Scientist: The target is a DinB-like domain-containing protein from Bacteroidota, possibly a single domain of it: MSKLNFNFIFKNAFDTFKVFETIPVEISGILIEGHSKTIWQTLNHLIIWREFQIEKLNNIDSKIDFNESESWIFEWKPNNLNEWKTKIEEFKNQTEQIERIILNLDLSDLKLNEKLKLIQDSSTHLSFHLGEIILIARQKNEYPKPEEMNEFLNQ

The starting design is a 66-residue minibinder: MKEEKKKKEKIKKLLKLLIKVFLEQIRKVEEIMENTDDPDTLKIAAPQLARLRRILRKLVEQLNKV

Structure prediction before any mutation:
Amino acid sequence: MSKLNFNFIFKNAFDTFKVFETIPVEISGILIEGHSKTIWQTLNHLIIWREFQIEKLNNIDSKIDFNESESWIFEWKPNNLNEWKTKIEEFKNQTEQIERIILNLDLSDLKLNEKLKLIQDSSTHLSFHLGEIILIARQKNEYPKPEEMNEFLNQ
Amino acid sequence: MKEEKKKKEKIKKLLKLLIKVFLEQIRKVEEIMENTDDPDTLKIAAPQLARLRRILRKLVEQLNKV
């Protein structure tokens, strides 16, 4: 029997890391009409939210006033390719960490229902922002169109 | 072993709880789509619903394998 895993909660509907592996650093700082944030800002937003999510799942209440608007960084773009790649790897590591936390959840935890809701909300939050990133990338011809997705995901 | 059976029962319980939470969100998104004529809302909701349903299917598949 293959090992139980929960990678599909954050990965499988769109291969999250195939998105970031596909997007060139050159478009990560572009602000397009109809959007208020760049891909770089959105990636950092996801990372900051993942820090909050991991803390909550581990029963750490380090910030009582976590504010969505404060989770957006000021910088439009990465300084260089290495910074871009390092942030993607950071997000990958956070995602693997949260998947391990889910696998080891304490079912007797008094906060279990709150944690389960947070897991679902985190998956939805990721899906929303991946959609925004994909729309920007498609507008720049840097991500497959909908009709090309079956072939792309099966490479 | 008694420990292996206990581990499987905990995994089954976790999967059932996750199914419940994702199903509740699916119902909310379905209700939004049924009650709106706004095309911009439908553009956002439809891909979310598709992803949620795919996750639910995977959860059920995992449960059936335990």
């Amino acid at each position: 029997m293959s090992k139980l895993n929960f990678n599909f909660i954050f990965k499988n509907a769109f291969d999250t890391f195939k998105v970031f592996e596909t997007i060139p650093v050159e478009i990560s700082g572009i602000l397009i009409e109809g959007h208020s944030k760049t891909i770089w800002q959105t990636l950092n937003h996801l990372i900051i939210w993942r820090e909050f999510q991991i803390e909550k799942l581990n029963n750490i209440d380090s910030k009582i006033d976590f504010n969505e608007s404060e989770s957006w960084i000021f910088e439009w773009k990465p300084n260089n390719l290495n910074e871009w790649k390092t942030k993607i790897e950071e997000f990958k590591n956070q995602t693997e960490q949260i998947e391990r936390i889910i696998l080891n959840l304490d079912l007797s935890d008094l906060k279990l229902n709150e944690k389960l809701k947070l897991i679902q909300d985190s998956s939805t939050h990721l899906s929303f922002h991946l959609g925004e990133i994909i729309l920007i990338a498609r507008q720049k011809n840097e991500y497959p169109k909908p009709e090309e997705m079956n072939e792309f995901l099966n490479q | 072993m008694k420990e292996e059976k206990k581990k499987k029962e905990k995994i089954k319980k976790l999967l059932k709880l996750l199914i419940k939470v994702f199903l509740e969100q699916i119902r909310k998104v379905e209700e939004i789509m049924e009650n709106t004529d706004d095309p911009d809302t439908l553009k956002i909701a439809a891909p979310q619903l598709a992803r949620l349903r795919r996750i639910l299917r995977k959860l059920v598949e995992q449960l059936n394998k335990v």

Where does it sit?

Colleague: Two binder helices cover a largely hydrophobic site. Helix 1 lies against target Leu4, Phe6, Leu107, Leu116 and Gln120, while helix 2 meets target Phe8, Ile9, Ala13 and Ser127. All structures, and all gains or losses in binding, are computed rather than measured. Each round makes substitutions in the best binder so far, the template.

Scientist: Should Leu17→Ser/Lys58→Tyr be avoided?

Colleague: Yes, predicted binding drops. In the template, Leu17 on helix 1 touches target Leu116, and Lys58 on helix 2 touches target Phe8. Serine may give up useful hydrophobic surface, but the variant cannot be placed reliably, and either substitution could be responsible.

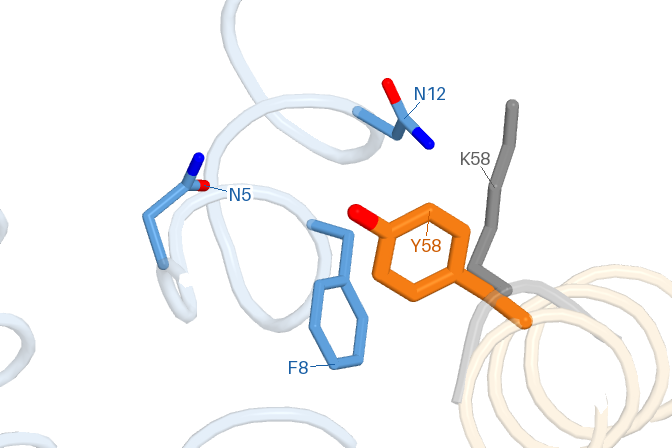
Binder Lys58→Tyr near target Asn5, Phe8 and Asn12, with the old side chain gray, the new one orange and target residues blue. Only one of the repeated predictions is pictured each time, with dashes for its possible hydrogen bonds; the text follows the consensus of the predictions, so the two can differ.

Scientist: Does Leu14→Ala/Phe22→Tyr reduce binding to the target?

Colleague: Yes, the predicted reduction is large. On helix 1, Leu14 rests against target Phe6 and Leu107, and binder Phe22 against target Ile9, Gln120 and Ser123. The new contacts are uncertain, but alanine could leave a cavity, while tyrosine adds a hydroxyl that may be costly to bury.

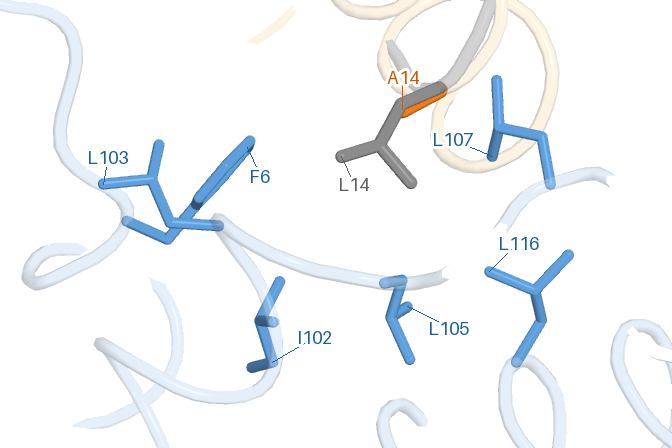
Binder Leu14→Ala, overlaid on the template's pose, near target Phe6, Leu103 and Leu107.

Scientist: How does Phe22→Lys compare with the template in affinity?

Colleague: It is predicted to fall far short, with no dependable binding position. Replacing a ring with a flexible, charged chain beside target Ile9 probably sacrifices hydrophobic packing.

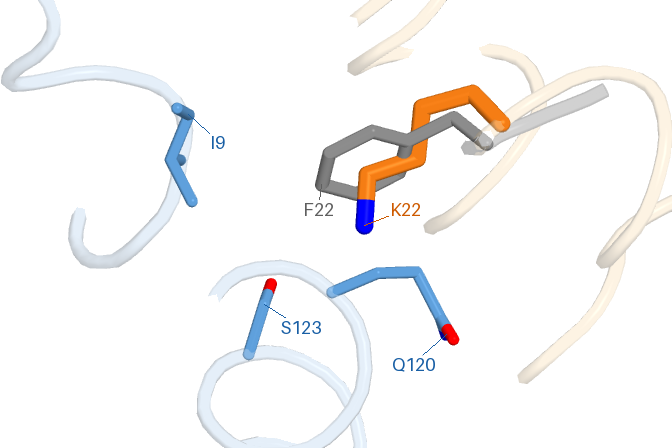
Binder Phe22→Lys, overlaid on the template's pose, near target Ile9, Gln120 and Ser123.

Scientist: True or false: Leu14→Lys/Leu15→Val would boost affinity.

Colleague: False; modelled affinity goes down. Both positions still touch target Phe6, and binder Lys14 keeps target Leu107 while adding a hydrogen bond to the backbone of target Leu103. Elsewhere, binder Leu59 gains target Phe6 and binder Gln62 loses target Leu4. The new bond may not repay putting a charge among hydrophobic residues and shortening its neighbour.

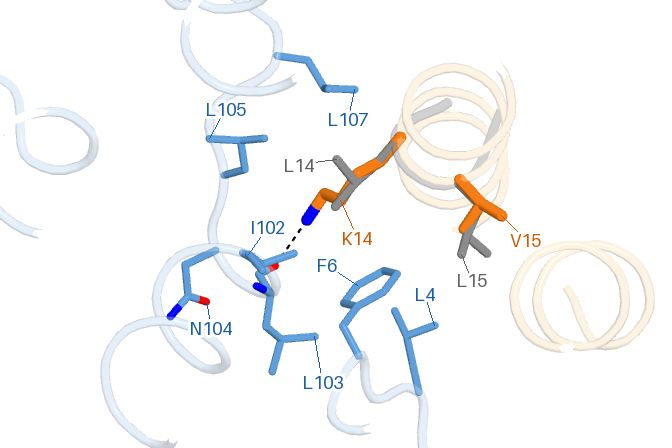
Binder Leu14→Lys/Leu15→Val near target Phe6, Leu103 and Leu107.

Scientist: Does Lys10→Tyr/Lys28→Arg leave binding unchanged?

Colleague: No, predicted binding goes up, and this becomes the template. On helix 1, Lys10 touches only target Leu107. Tyrosine keeps that contact, adds target Leu105, and hydrogen bonds to the backbone of target Leu103 and Leu105. Binder Arg28, like the lysine, leaves a positive charge near target Lys117, and binder Leu59 gains target Phe6. The contacts point toward tyrosine, though this round does not isolate it.

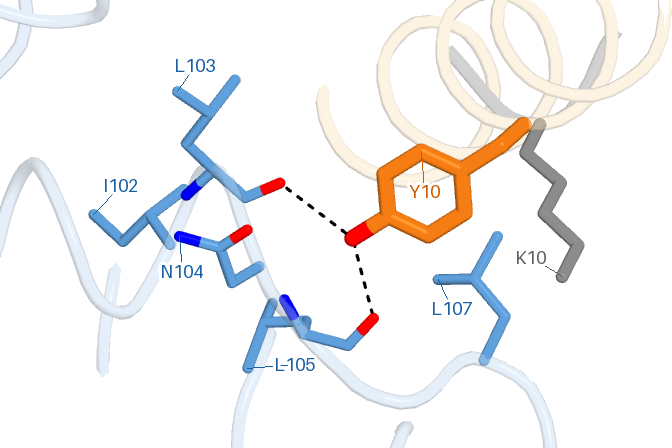
Binder Lys10→Tyr near target Leu103, Leu105 and Leu107.

Scientist: Should Leu15→Gln/Val21→Ile be avoided?

Colleague: Yes, computed binding drops sharply, and no clear arrangement emerges. On helix 1, Leu15 meets target Phe6, and binder Val21 meets target Leu116 and Gln120. Glutamine may be too polar for the first spot, or isoleucine too bulky for the second.

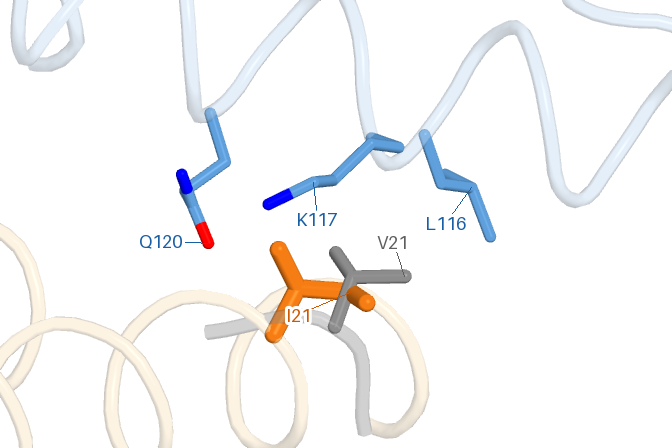
Binder Val21→Ile near target Leu116, Lys117 and Gln120.

Scientist: Does Leu14→Tyr/Lys58→Arg reduce binding?

Colleague: Yes, heavily, in the prediction. These binder positions touch target Phe6 and Phe8 respectively, but their new contacts are unresolved. Arginine preserves the charge, so crowding by tyrosine is a plausible but unproven cause.

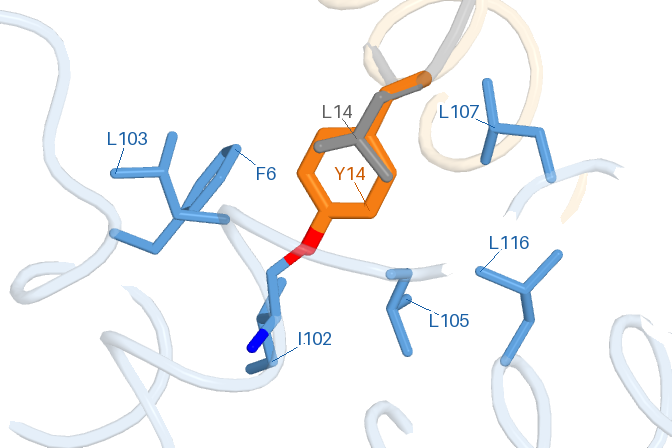
Binder Leu14→Tyr, overlaid on the template's pose, near target Phe6, Leu105 and Leu107.

Scientist: How does Leu15→Tyr/Ile55→Leu compare with the template?

Colleague: Its expected affinity is far lower, and its placement is uncertain. Binder Leu15 lies against target Phe6, and Ile55 on helix 2 against target Phe8 and Ile9. Both replacements offer hydrophobic surface, so the trouble may be shape, whether a larger ring or a shifted branch.

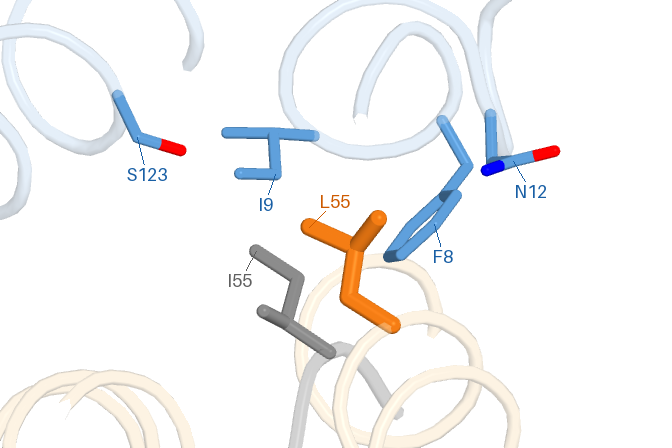
Binder Ile55→Leu near target Phe8, Ile9 and Asn12.

Scientist: True or false: Leu56→Val would boost affinity.

Colleague: True, predicted affinity goes up, and Val56 joins the template. Neither side chain at this helix 2 position touches the target consistently. Elsewhere, binder Leu14 gains target Leu105, binder Arg51 gains target Asn12, and binder Gln62 hydrogen bonds to the backbone of target Asn5. The smaller residue may help indirectly by letting the helices settle differently.

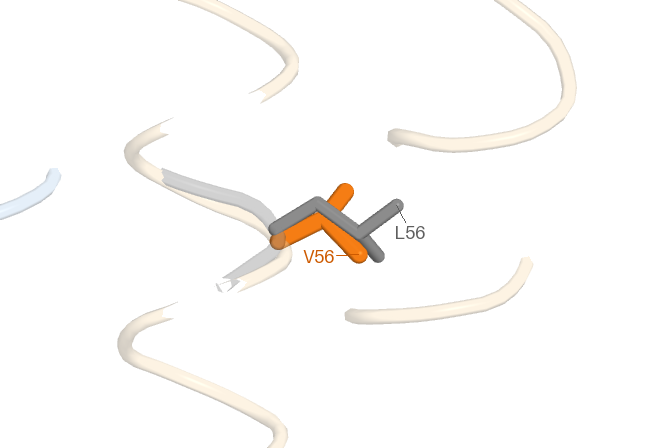
Binder Leu56→Val, with no target residue close enough to be drawn.

Scientist: Does Lys13→Tyr/Leu59→Phe leave binding unchanged?

Colleague: No, modelled binding falls steeply. Lys13 on helix 1 contacts target Leu107, and Leu59 on helix 2 contacts target Phe6 and Phe8. Either new ring might fit poorly, but there is no trustworthy structure to show it.

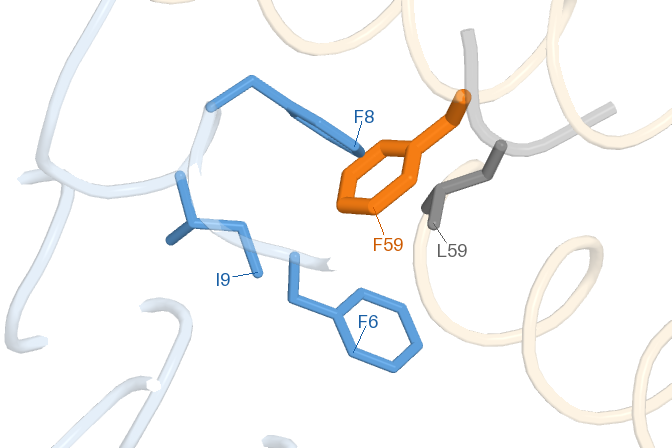
Binder Leu59→Phe near target Phe6, Phe8 and Ile9.

Scientist: Should Gln25→Met/Arg28→Glu be avoided?

Colleague: Yes, predicted binding drops a long way. On helix 1, Met25 keeps the glutamine's contact with target Gln120 and adds target Thr124. Binder Glu28 removes the like charge near target Lys117 but finds no lasting partner. Binder Pro47 gains target Phe14, while binder Lys7 loses target Met1 and binder Gln48 loses its hydrogen bond to target Ser127. These mixed changes do not explain so large a loss.

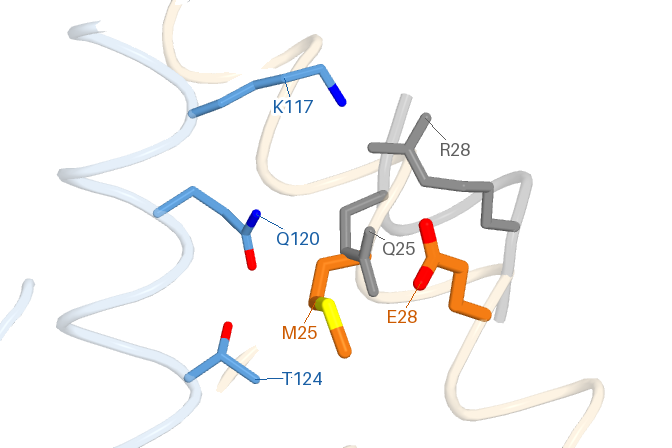
Binder Gln25→Met/Arg28→Glu near target Lys117, Gln120 and Thr124.

Scientist: Does Gln25→Leu/Lys58→Leu reduce binding?

Colleague: Yes, the computed loss is large, with no reliable placement. Binder Gln25 normally meets target Gln120, and binder Lys58 meets target Phe8. Position 25 may prefer a polar residue, although both hydrophobic replacements come paired with another substitution.

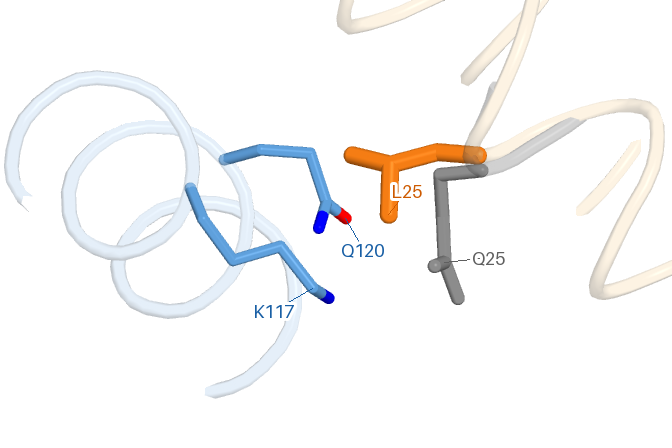
Binder Gln25→Leu, overlaid on the template's pose, near target Lys117 and Gln120.

Scientist: How does Gln48→Leu measure up to the template?

Colleague: It falls far short in predicted affinity. Gln48 on helix 2 hydrogen bonds to target Ser127, whereas leucine leans on target Thr124. Binder Lys7 and Ile11 also lose target Met1. The new packing apparently cannot replace the polar contact.

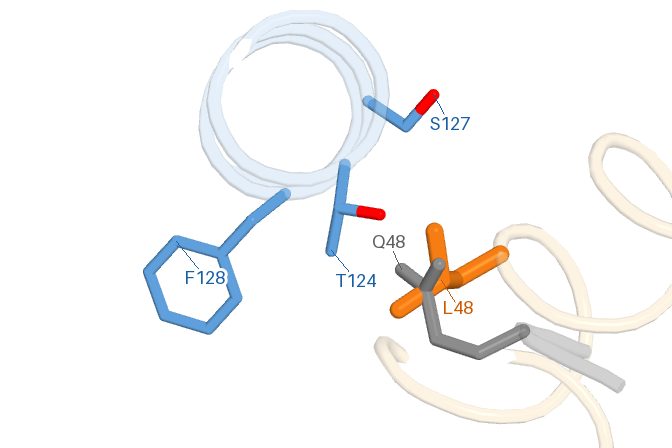
Binder Gln48→Leu near target Thr124, Ser127 and Phe128.

Scientist: True or false: Ile55→Tyr would raise affinity.

Colleague: False; expected affinity goes far down, and the binding position becomes unclear. Isoleucine fits against target Phe8 and Ile9, where a long ring with a polar tip is probably hard to accommodate.

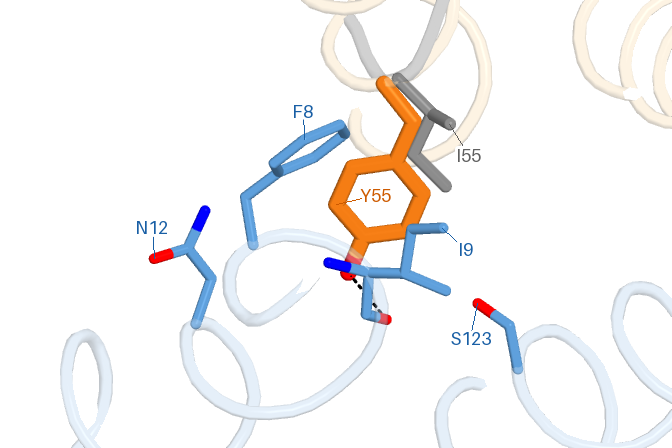
Binder Ile55→Tyr near target Phe8, Ile9, Asn12 and Ser123.

Scientist: Does Leu14→Ile/Lys58→Asp leave binding unchanged?

Colleague: No, predicted binding is much weaker, and the new contacts cannot be assigned. Binder Leu14 sits among target Phe6, Leu105 and Leu107, where different branching may spoil the fit. Aspartate also lacks the long hydrocarbon stretch that lysine can lay against target Phe8.

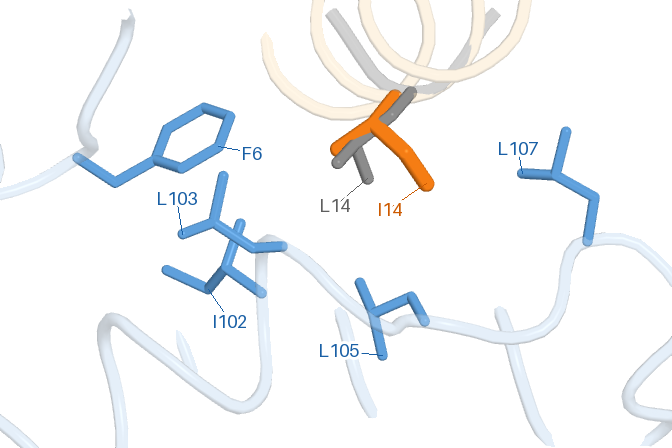
Binder Leu14→Ile near target Phe6, Leu105 and Leu107.

Scientist: Should Leu17→Lys/Phe22→Tyr be avoided?

Colleague: Yes, modelled binding drops greatly, without a convincing complex. In the template's arrangement, the pair would put a charge beside target Leu116 and a hydroxyl near target Ile9. Either could disturb a hydrophobic contact.

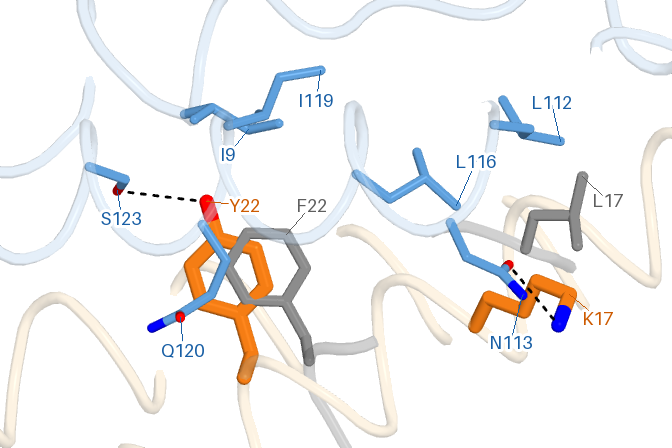
Binder Leu17→Lys/Phe22→Tyr near target Ile9, Leu116, Gln120 and Ser123.

Scientist: Does Leu14→Ile/Gln62→Tyr reduce binding?

Colleague: Yes, by a wide predicted margin. Binder Ile14 keeps target Leu105 and Leu107 but loses Phe6. On helix 2, Tyr62 keeps target Leu4 and Phe8 but lacks the glutamine's bond to the backbone of target Asn5. Contacts with target Met1 and binder Gln48's bond to target Ser127 also disappear, so the cost may be shared.

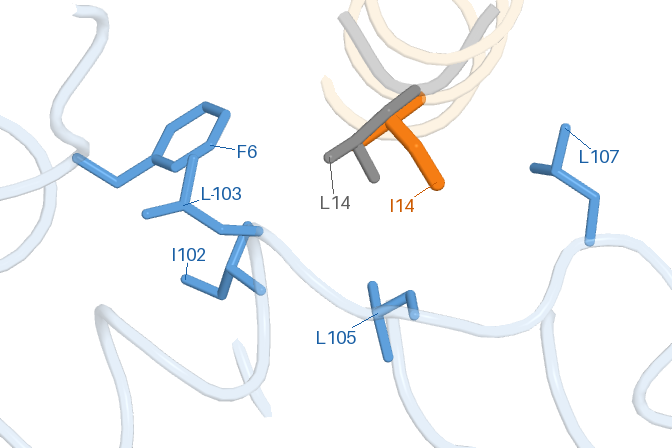
Binder Leu14→Ile near target Phe6, Ile102, Leu105 and Leu107.

Scientist: How does Lys7→Glu/Arg51→Asp compare with the template?

Colleague: It is predicted to outperform the template and takes its place. On helix 2, Arg51 touches target Asn12 and bonds to target Ser127; aspartate instead hydrogen bonds to target Asn12 and the backbone of Ala13. Binder Arg54 gains target Asn12 and a bond to the backbone of target Phe8, while binder Gln25 bonds to target Lys117. On helix 1, positions 7 and 11 both lose target Met1. A short hydrogen bond acceptor seems to suit the target's Asn12 loop, though neither substitution is tried alone.

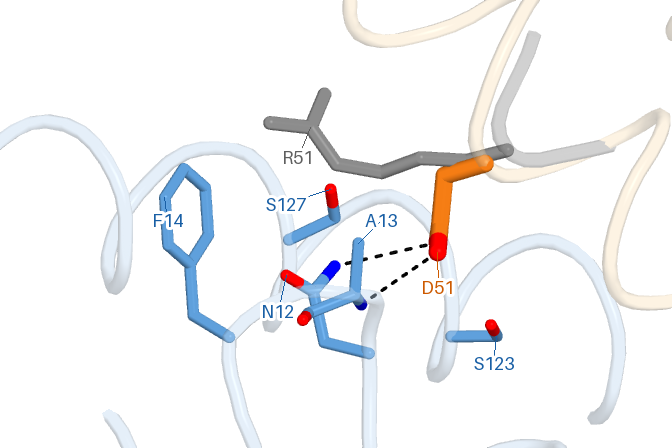
Binder Arg51→Asp near target Asn12, Ala13 and Ser127.

Scientist: True or false: Lys58→Leu would boost affinity.

Colleague: False; computed affinity stays about level, and the template keeps lysine. Both side chains touch target Phe8, so the charge seems dispensable. This casts suspicion on Gln25→Leu in the earlier pair, although that round uses a different template.

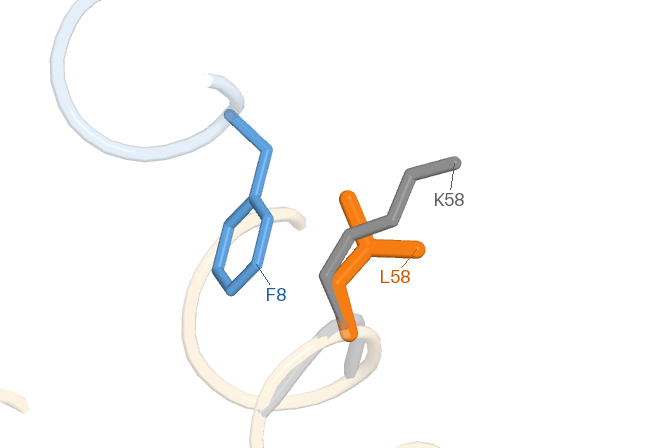
Binder Lys58→Leu beside target Phe8.

Scientist: Which design is best overall?

Colleague: The one carrying Lys7→Glu/Lys10→Tyr/Lys28→Arg/Arg51→Asp/Leu56→Val. It is predicted to bind far better than the start, with a confidently modelled interface. Its sequence is: MKEEKKEKEYIKKLLKLLIKVFLEQIRRVEEIMENTDDPDTLKIAAPQLADLRRIVRKLVEQLNKV

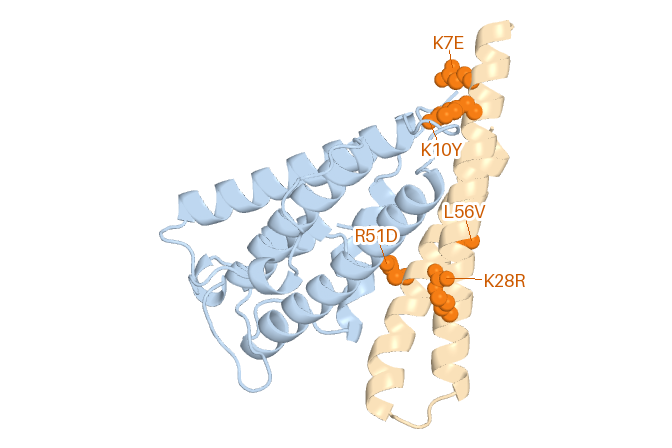
The whole final complex, with the target pale blue, the binder pale orange and side chains that differ from the start as orange spheres.

Scientist: What does this target want from a binder?

Colleague: The predictions favor a closely fitted hydrophobic centre. On helix 1, Leu14, Leu15 and Leu18 cover target Phe6; binder Leu17 and Val21 meet target Leu116; and binder Phe22 meets target Ile9. On helix 2, Ile55 and Leu59 cover target Phe8. Single substitutions support keeping binder Phe22 and Ile55, while the rest is inferred from pairs or contacts.

Around that centre, they favor hydrogen bonds: binder Tyr10 to the backbone of target Leu103 and Leu105, binder Asp51 to target Asn12 and Ala13, binder Arg54 to the backbone of target Phe8, and binder Gln25 to target Lys117. They also prefer glutamine to leucine at binder position 48 and valine to leucine at 56, while 58 accepts lysine or leucine. They argue against adding charge or bulk to the centre, shrinking or rebranching its leucines, and trading the surrounding glutamines for more hydrophobic side chains.